Scientist: The target is a DUF4864 domain-containing protein from Cyanophyceae: MGEHFLSEPALVPNSAQSAERSLSAADLAAIQTVITQQITAFQADEAAMAFSFASPEIQARFQTADQFMDMVRSEYPSVYRPQSVNFEAVEIVQGSPVQAVTLLGPAGQWVTAFYQMERQADDTWRIAGCILIPLPGETI

The starting binder is this nanobody: EVQLVESGGGQVETGGSLRLSCQASGSILSFFLVAWFRQRPGKEREFVATITIGRGSTTYGSSVKGRFTISRDNAKSTVYLQMNSLKPEDTAVYYCYAARGFDRSWGQGTQVTVSS

Predicted structure:
């Protein structure tokens, strides 16, 4: 505790806080592109390509593209083989964008995927998480 | 490892109200969202409500919309489900669910029984 504000000399708060300052239209488009490219890679069974869109933390956790792909096939069927993909609003959660995407799954089930997005040092985007909620679109 | 503990279940008459709580052992801010699911007798687990941890955006299952309200208290690491106008078909075990990255955590569940 020697360094008062520092507590943080590493200091700086976790840095994703900057996302509260808004996302540009280019950022929103880039996020959608990354998600679309990963889904396309799943549809083509290109494990290495699909894995390349995951954040470094996710890559370290799953270790290989094949292990990641196996998890996706078993736990994320609507992302692995969607019949339709509809992008919804983006919300900032603790400085990180969360992109909601409504998917029609391979068995005709509607789900919403919440993609946690992570900006990289080179200004590209990666997927740091994805949660499926079995929600049909709530439209009248 | 984060643990989720539900509480607030019990027996209530039709038309009554209950408030469920889901408390996380660590900071709830480590998740993108928290949700409630339920499992009615003889049925598969089904979605009830979700709340994002940032702005608090909410979504509800069609059978509970207008009757149930999900909310959060980040300082207490707790998510609530206020259940009003309860019906016998709301009888179920209610589970808290939270997600971060590709990790999913489930609570042990709390029983809600709505008598006619």
């Amino acid at each position: 505790m020697g360094e008062h504000f520092l507590s943080e000399p590493a200091l700086v708060p976790n840095s994703a806080q900057s996302a509260e300052r808004s996302l540009s239209a280019a950022d929103l488009a880039a996020i959608q592109t990354v998600i679309t490219q990963q889904i396309t890679a799943f549809q083509a069974d290109e494990a290495a390509m699909a894995f390349s869109f995951a954040s470094p933390e996710i890559q370290a956790r799953f270790q290989t593209a094949d292990q990641f792909m196996d998890m996706v096939r078993s736990e994320y069927p609507s992302v692995y083989r969607p019949q339709s993909v509809n992008f919804e609003a983006v919300e900032i959660v603790q400085g990180s964008p969360v992109q909601a995407v409504t998917l029609l799954g391979p068995a005709g089930q509607w789900v919403t995927a919440f993609y946690q997005m992570e900006r990289q040092a080179d200004d590209t985007w990666r997927i740091a998480g994805c949660i499926l909620i079995p929600l049909p679109g709530e439209t009248i | 490892e984060v643990q989720l503990v539900e509480s607030g279940g019990g027996q209530v008459e039709t038309g009554g109200s209950l408030r469920l709580s889901c408390q996380a052992s660590g900071s709830i801010l480590s998740f993108f969202l928290v949700a409630w699911f339920r499992q009615r007798p003889g049925k598969e687990r089904e979605f009830v409500a979700t709340i994002t941890i940032g702005r608090g955006s909410t979504t509800y299952g069609s059978s509970v919309k207008g009757r149930f309200t999900i909310s959060r208290d980040n300082a207490k690491s707790t998510v609530y489900l206020q259940m009003n106008s309860l019906k016998p078909e709301d009888t179920a075990v209610y589970y808290c669910y939270a997600a971060r990255g590709f990790d999913r955590s489930w609570g042990q569940g709390t029983q809600v029984t709505v008598s006619s």

Numbering is sequential along each chain. Where do they meet?

Colleague: All structures and outcomes here are computed, not measured. Binder CDR1 and framework residues cover target strand residues F114, I131 and I133. CDR2 hydrogen-bonds to target E91, while CDR3 pairs with target C130's backbone and reaches helical target I58 and R61.

Scientist: In the first round, does S30R/F102I impair binding?

Colleague: No, predicted binding improves. In CDR3, F102 packs against target I58, M71, Y76, G129 and C130; the smaller, branched I102 meets target I58, R61 and F62 in a shifted pose. In CDR1, position 30 only grazes target Q94 either way. Isoleucine may suit the helical surface, though neither substitution is tested alone. This becomes the running best.

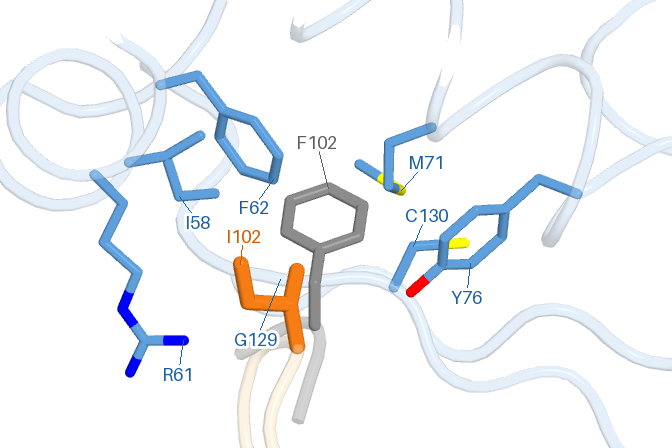
F102I beside target I58, R61, F62 and Y76, with the old side chain gray, the new orange and target residues blue. Dashes in these pictures mark polar contacts in a single prediction; some don't hold up in repeat predictions, and the text doesn't count them.

Scientist: How would you characterise F31G/Y97E?

Colleague: Unfavourable: predicted binding suffers. CDR1 position 31 stays marginal. CDR3's Y97 brushes target I131 and I133, whereas glutamate brushes only the former, and a charge probably suits those hydrophobic neighbours poorly. Binder G101 and R104 also lose hydrogen bonds to target Q116 and Y76.

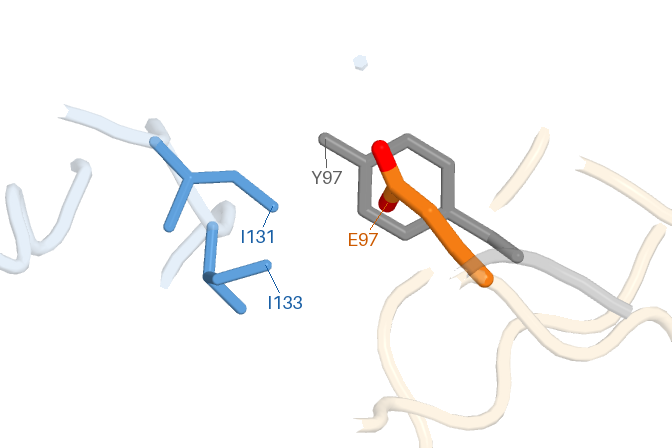
Y97E near target I131 and I133.

Scientist: Up, down or flat after S57K/R104P?

Colleague: Down, in the prediction. CDR2's S57 skims target E91, but lysine finds no steady partner. In CDR3, proline cannot make R104's hydrogen bond to target Y76 and merely grazes target E3 and F5. The pose shifts, and binder G101 loses its backbone pairing with target C130.

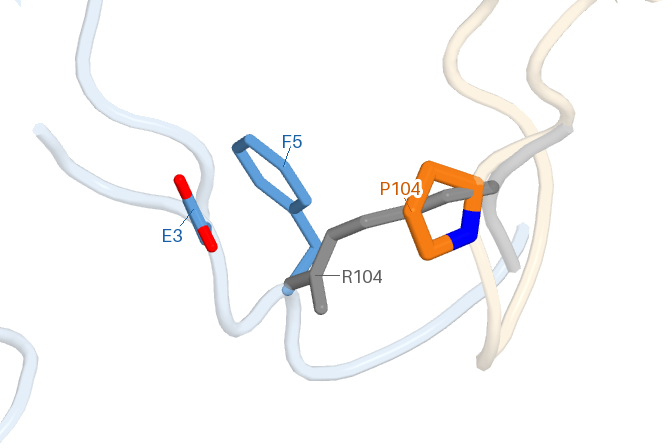
R104P near target E3 and F5, with the old binder laid onto the new pose.

Scientist: Does R30H/F32W lose affinity?

Colleague: Yes, predicted affinity falls. Histidine gives up R30's light contact with target Q94. CDR1's F32 rests on target V93, V98, F114 and I131; tryptophan trades target V98 and F114 for Q116 and G129. The larger ring may fit this hydrophobic patch less well.

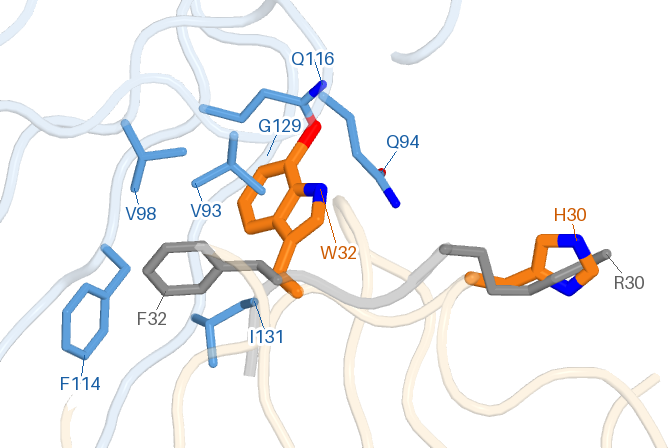
F32W and R30H near target V93, Q94, V98 and F114.

Scientist: Does R55P/G101R impair binding?

Colleague: Yes, modelled binding weakens. CDR2's P55 packs against target E91 and V93 but lacks R55's backbone hydrogen bond to the glutamate. CDR3's R101 gains salt bridges to target E57 and E118, yet loses glycine's pairing with target C130. Those backbone bonds may be worth more than the new charge pairs.

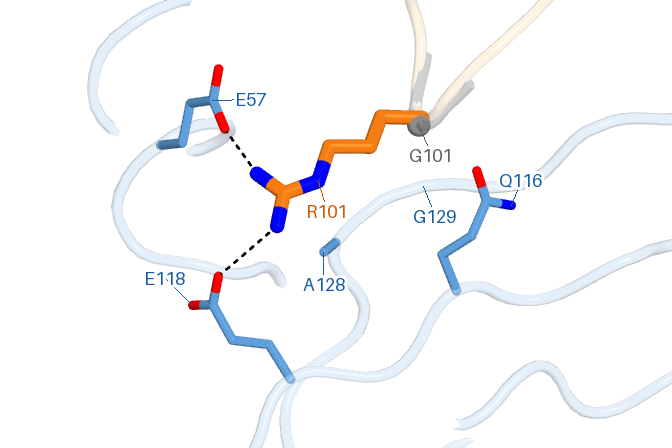
G101R among target E57, Q116, E118 and A128.

Scientist: What is the effect of A99I/I102E?

Colleague: Strongly unfavourable in the prediction, with no reliable pose. In the running best, CDR3's A99 sits against target I131 and I102 against target I58, R61 and F62. Extra bulk at 99 could crowd the strand, or glutamate could spoil the hydrophobic packing.

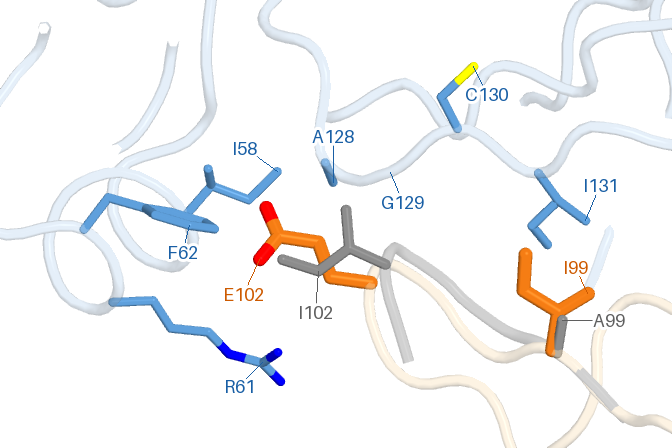
I102E and A99I, laid onto the earlier pose, near target I58, R61, F62 and I131.

Scientist: Which way does binding go after F31N/G101L?

Colleague: Sharply down, as computed, and the placement is uncertain. Binder F31 hardly touches target Q94, whereas G101 makes backbone bonds to target Q116 and C130. As with arginine, a side chain at 101 may disturb that close approach, though position 31 could contribute.

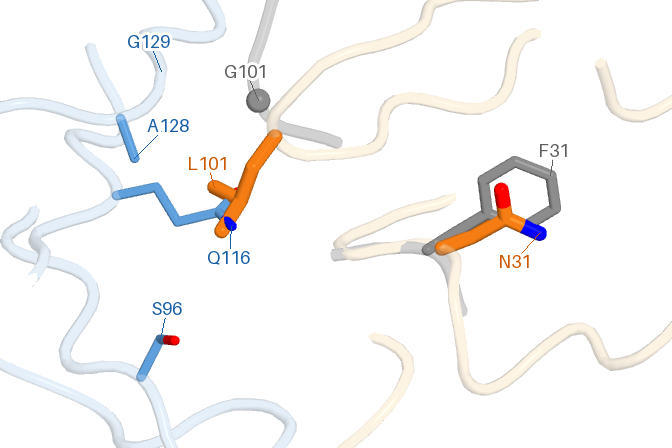
G101L and F31N, laid onto the earlier pose, near target S96, Q116 and G129.

Scientist: Does R30S/F32G cost affinity?

Colleague: Yes, it is expected to, and no dependable pose emerges. Serine restores the starting residue at a peripheral position. Glycine removes the ring covering target V93, V98, F114 and I131, which seems the likelier cause.

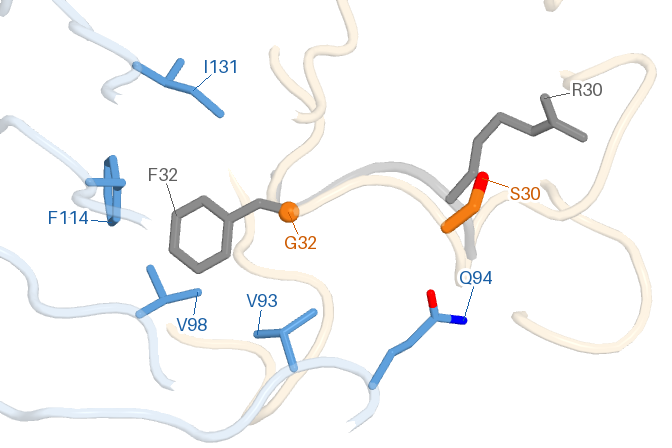
F32G and R30S near target V93, Q94, V98, F114 and I131.

Scientist: Does L33V/G54R impair binding?

Colleague: Yes, predicted binding drops steeply, without a trustworthy pose. CDR1's L33 reaches target F114, I131 and I133, and valine may be too short. CDR2's G54 lies near target E91 and V93, where a long arginine might not fit.

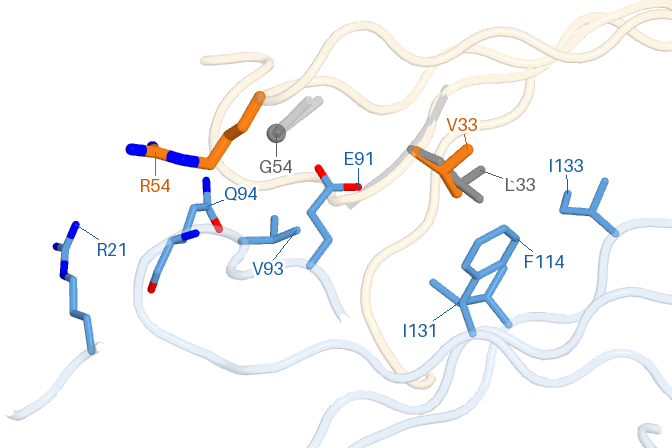
L33V and G54R, laid onto the earlier pose, near target E91, V93, F114 and I133.

Scientist: How would you characterise G54P/R100L?

Colleague: Strongly favourable: predicted binding improves greatly. Proline turns G54's glancing contact into packing against target E91 and V93, and may stiffen CDR2. In CDR3, leucine trades R100's hydrogen bond to target Q94 for packing against target V93 and Q116. Binder F32 and T52 gain packing on target E91, although binder F32 and L33 lose theirs on target I131. Covering target V93 with nonpolar side chains plausibly helps, but the credit cannot be divided. This becomes the running best.

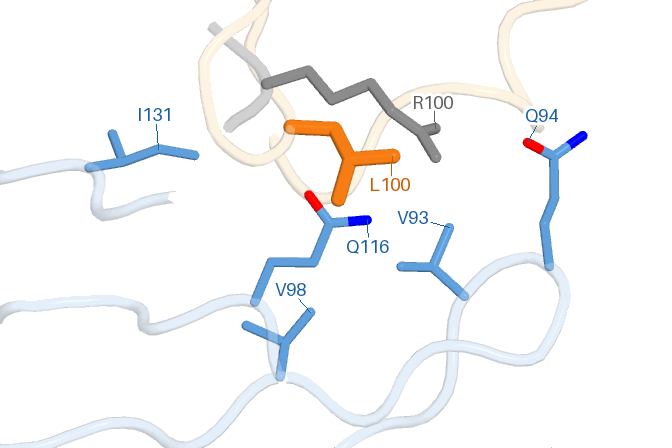
R100L near target V93, Q94 and Q116.

Scientist: Up, down or flat after F32Y/A99S?

Colleague: Far down in the prediction, with no convincing pose. Each substitution adds a hydroxyl at a largely hydrophobic contact: binder F32 with target V93, V98 and F114, and binder A99 with target I131. Burying either could be costly.

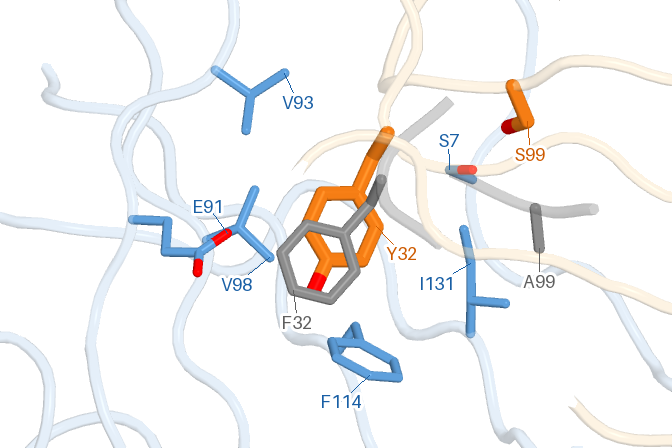
F32Y and A99S near target V93, V98, F114 and I131.

Scientist: Does R30F/L33Y lose affinity?

Colleague: Yes, a large loss is predicted, and the pose is unresolved. Binder R30 only skirts target V93 and Q94, while L33 packs against target F114 and I133. Tyrosine may be too large where valine seemed too small, though both come with another substitution.

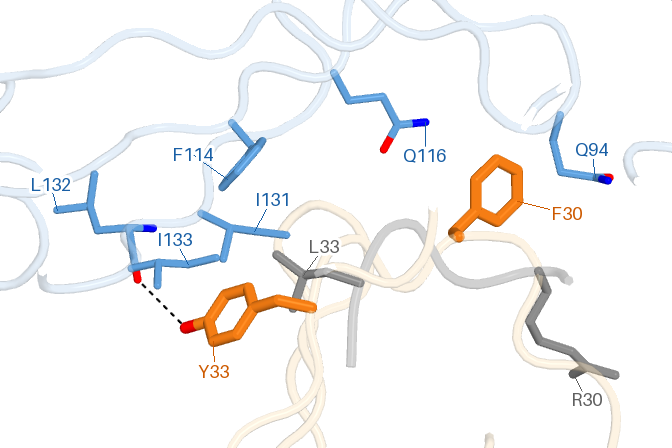
L33Y and R30F near target Q94, F114 and I133.

Scientist: Does T52P/L100N impair binding?

Colleague: Yes, severely in the model. CDR2's T52 hydrogen-bonds to target E91; proline has no hydroxyl and makes no lasting contact. Binder N100 hydrogen-bonds to target Q116 but gives up leucine's packing there and on target V93. The pose shifts, and binder R55 loses its backbone bond to target E91. Regained packing on target I131 apparently cannot compensate.

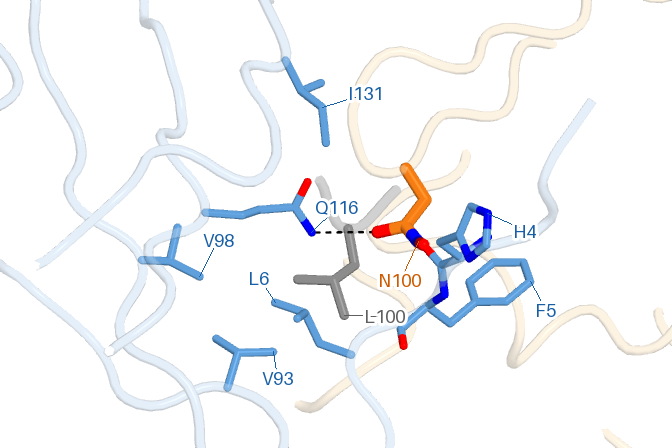
L100N near target V93, V98 and Q116.

Scientist: What is the effect of S57Y/I102R?

Colleague: Very unfavourable for predicted binding. Binder Y57 packs against target E91, which serine only brushes. R102 keeps isoleucine's packing on target I58 and R61 but brings positive charge close to that arginine, so repulsion is a plausible cause. Binder P54 also loses its packing on target V93.

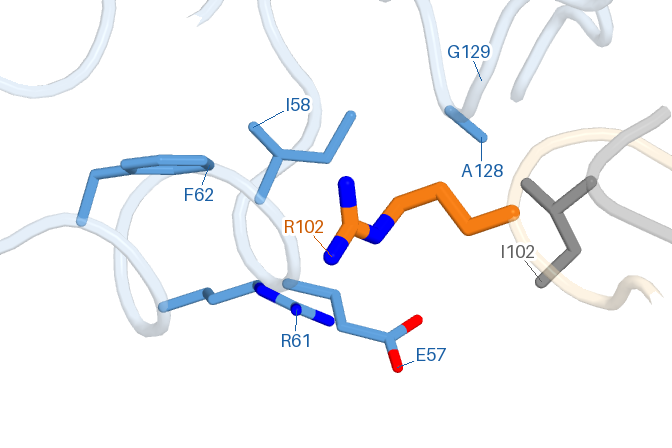
I102R near target E57, I58 and R61.

Scientist: Which way does binding go after F32Y/L100F?

Colleague: Steeply down, as predicted. Binder F100 packs against target V93 and Q116, as leucine does. Y32 keeps the ring's hydrophobic partners and hydrogen-bonds to target E91, while binder T52 and R55 lose their bonds to it. Tyrosine may compete with CDR2 for that glutamate, or the larger residue at 100 may displace the loops.

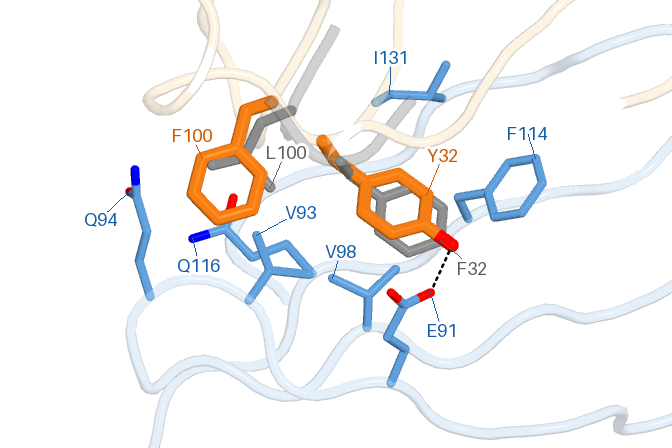
F32Y and L100F near target E91, V93, F114 and Q116.

Scientist: Which design comes out best overall?

Colleague: S30R/G54P/R100L/F102I, which has a confidently modelled interface and is predicted to bind far better than the start: EVQLVESGGGQVETGGSLRLSCQASGSILRFFLVAWFRQRPGKEREFVATITIPRGSTTYGSSVKGRFTISRDNAKSTVYLQMNSLKPEDTAVYYCYAALGIDRSWGQGTQVTVSS

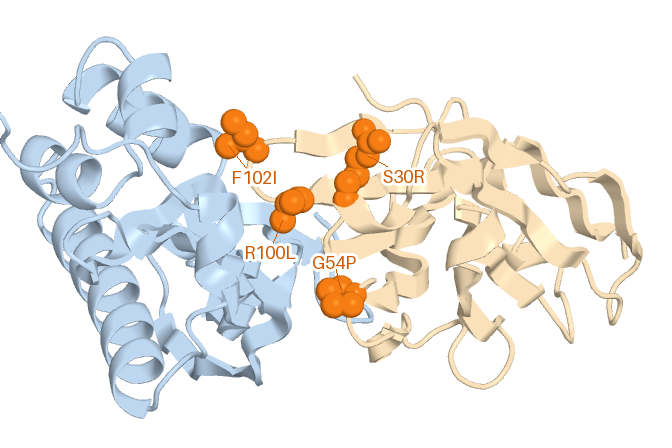
The final complex, with the target pale blue, the binder pale orange and side chains differing from the start as orange spheres.

Scientist: So what does this target want from a binder?

Colleague: The predictions favour closely fitted nonpolar side chains over its strands: binder F32, P54 and L100 around target V93, L33 against target F114 and I133, and Y97 and a small A99 against target I131. They favour isoleucine at binder 102 beside target I58 and R61, and glycine at 101. Target E91 appears best served by the binder's T52 hydroxyl and R55 backbone, and target C130's backbone by a bond from binder R104.

They disfavour charge at binder 97 or 102, resizing 32, 33 or 99, added hydroxyls over the hydrophobic patch, and proline at 52, 55 or 104. Since substitutions come in pairs, each single-position preference remains an inference.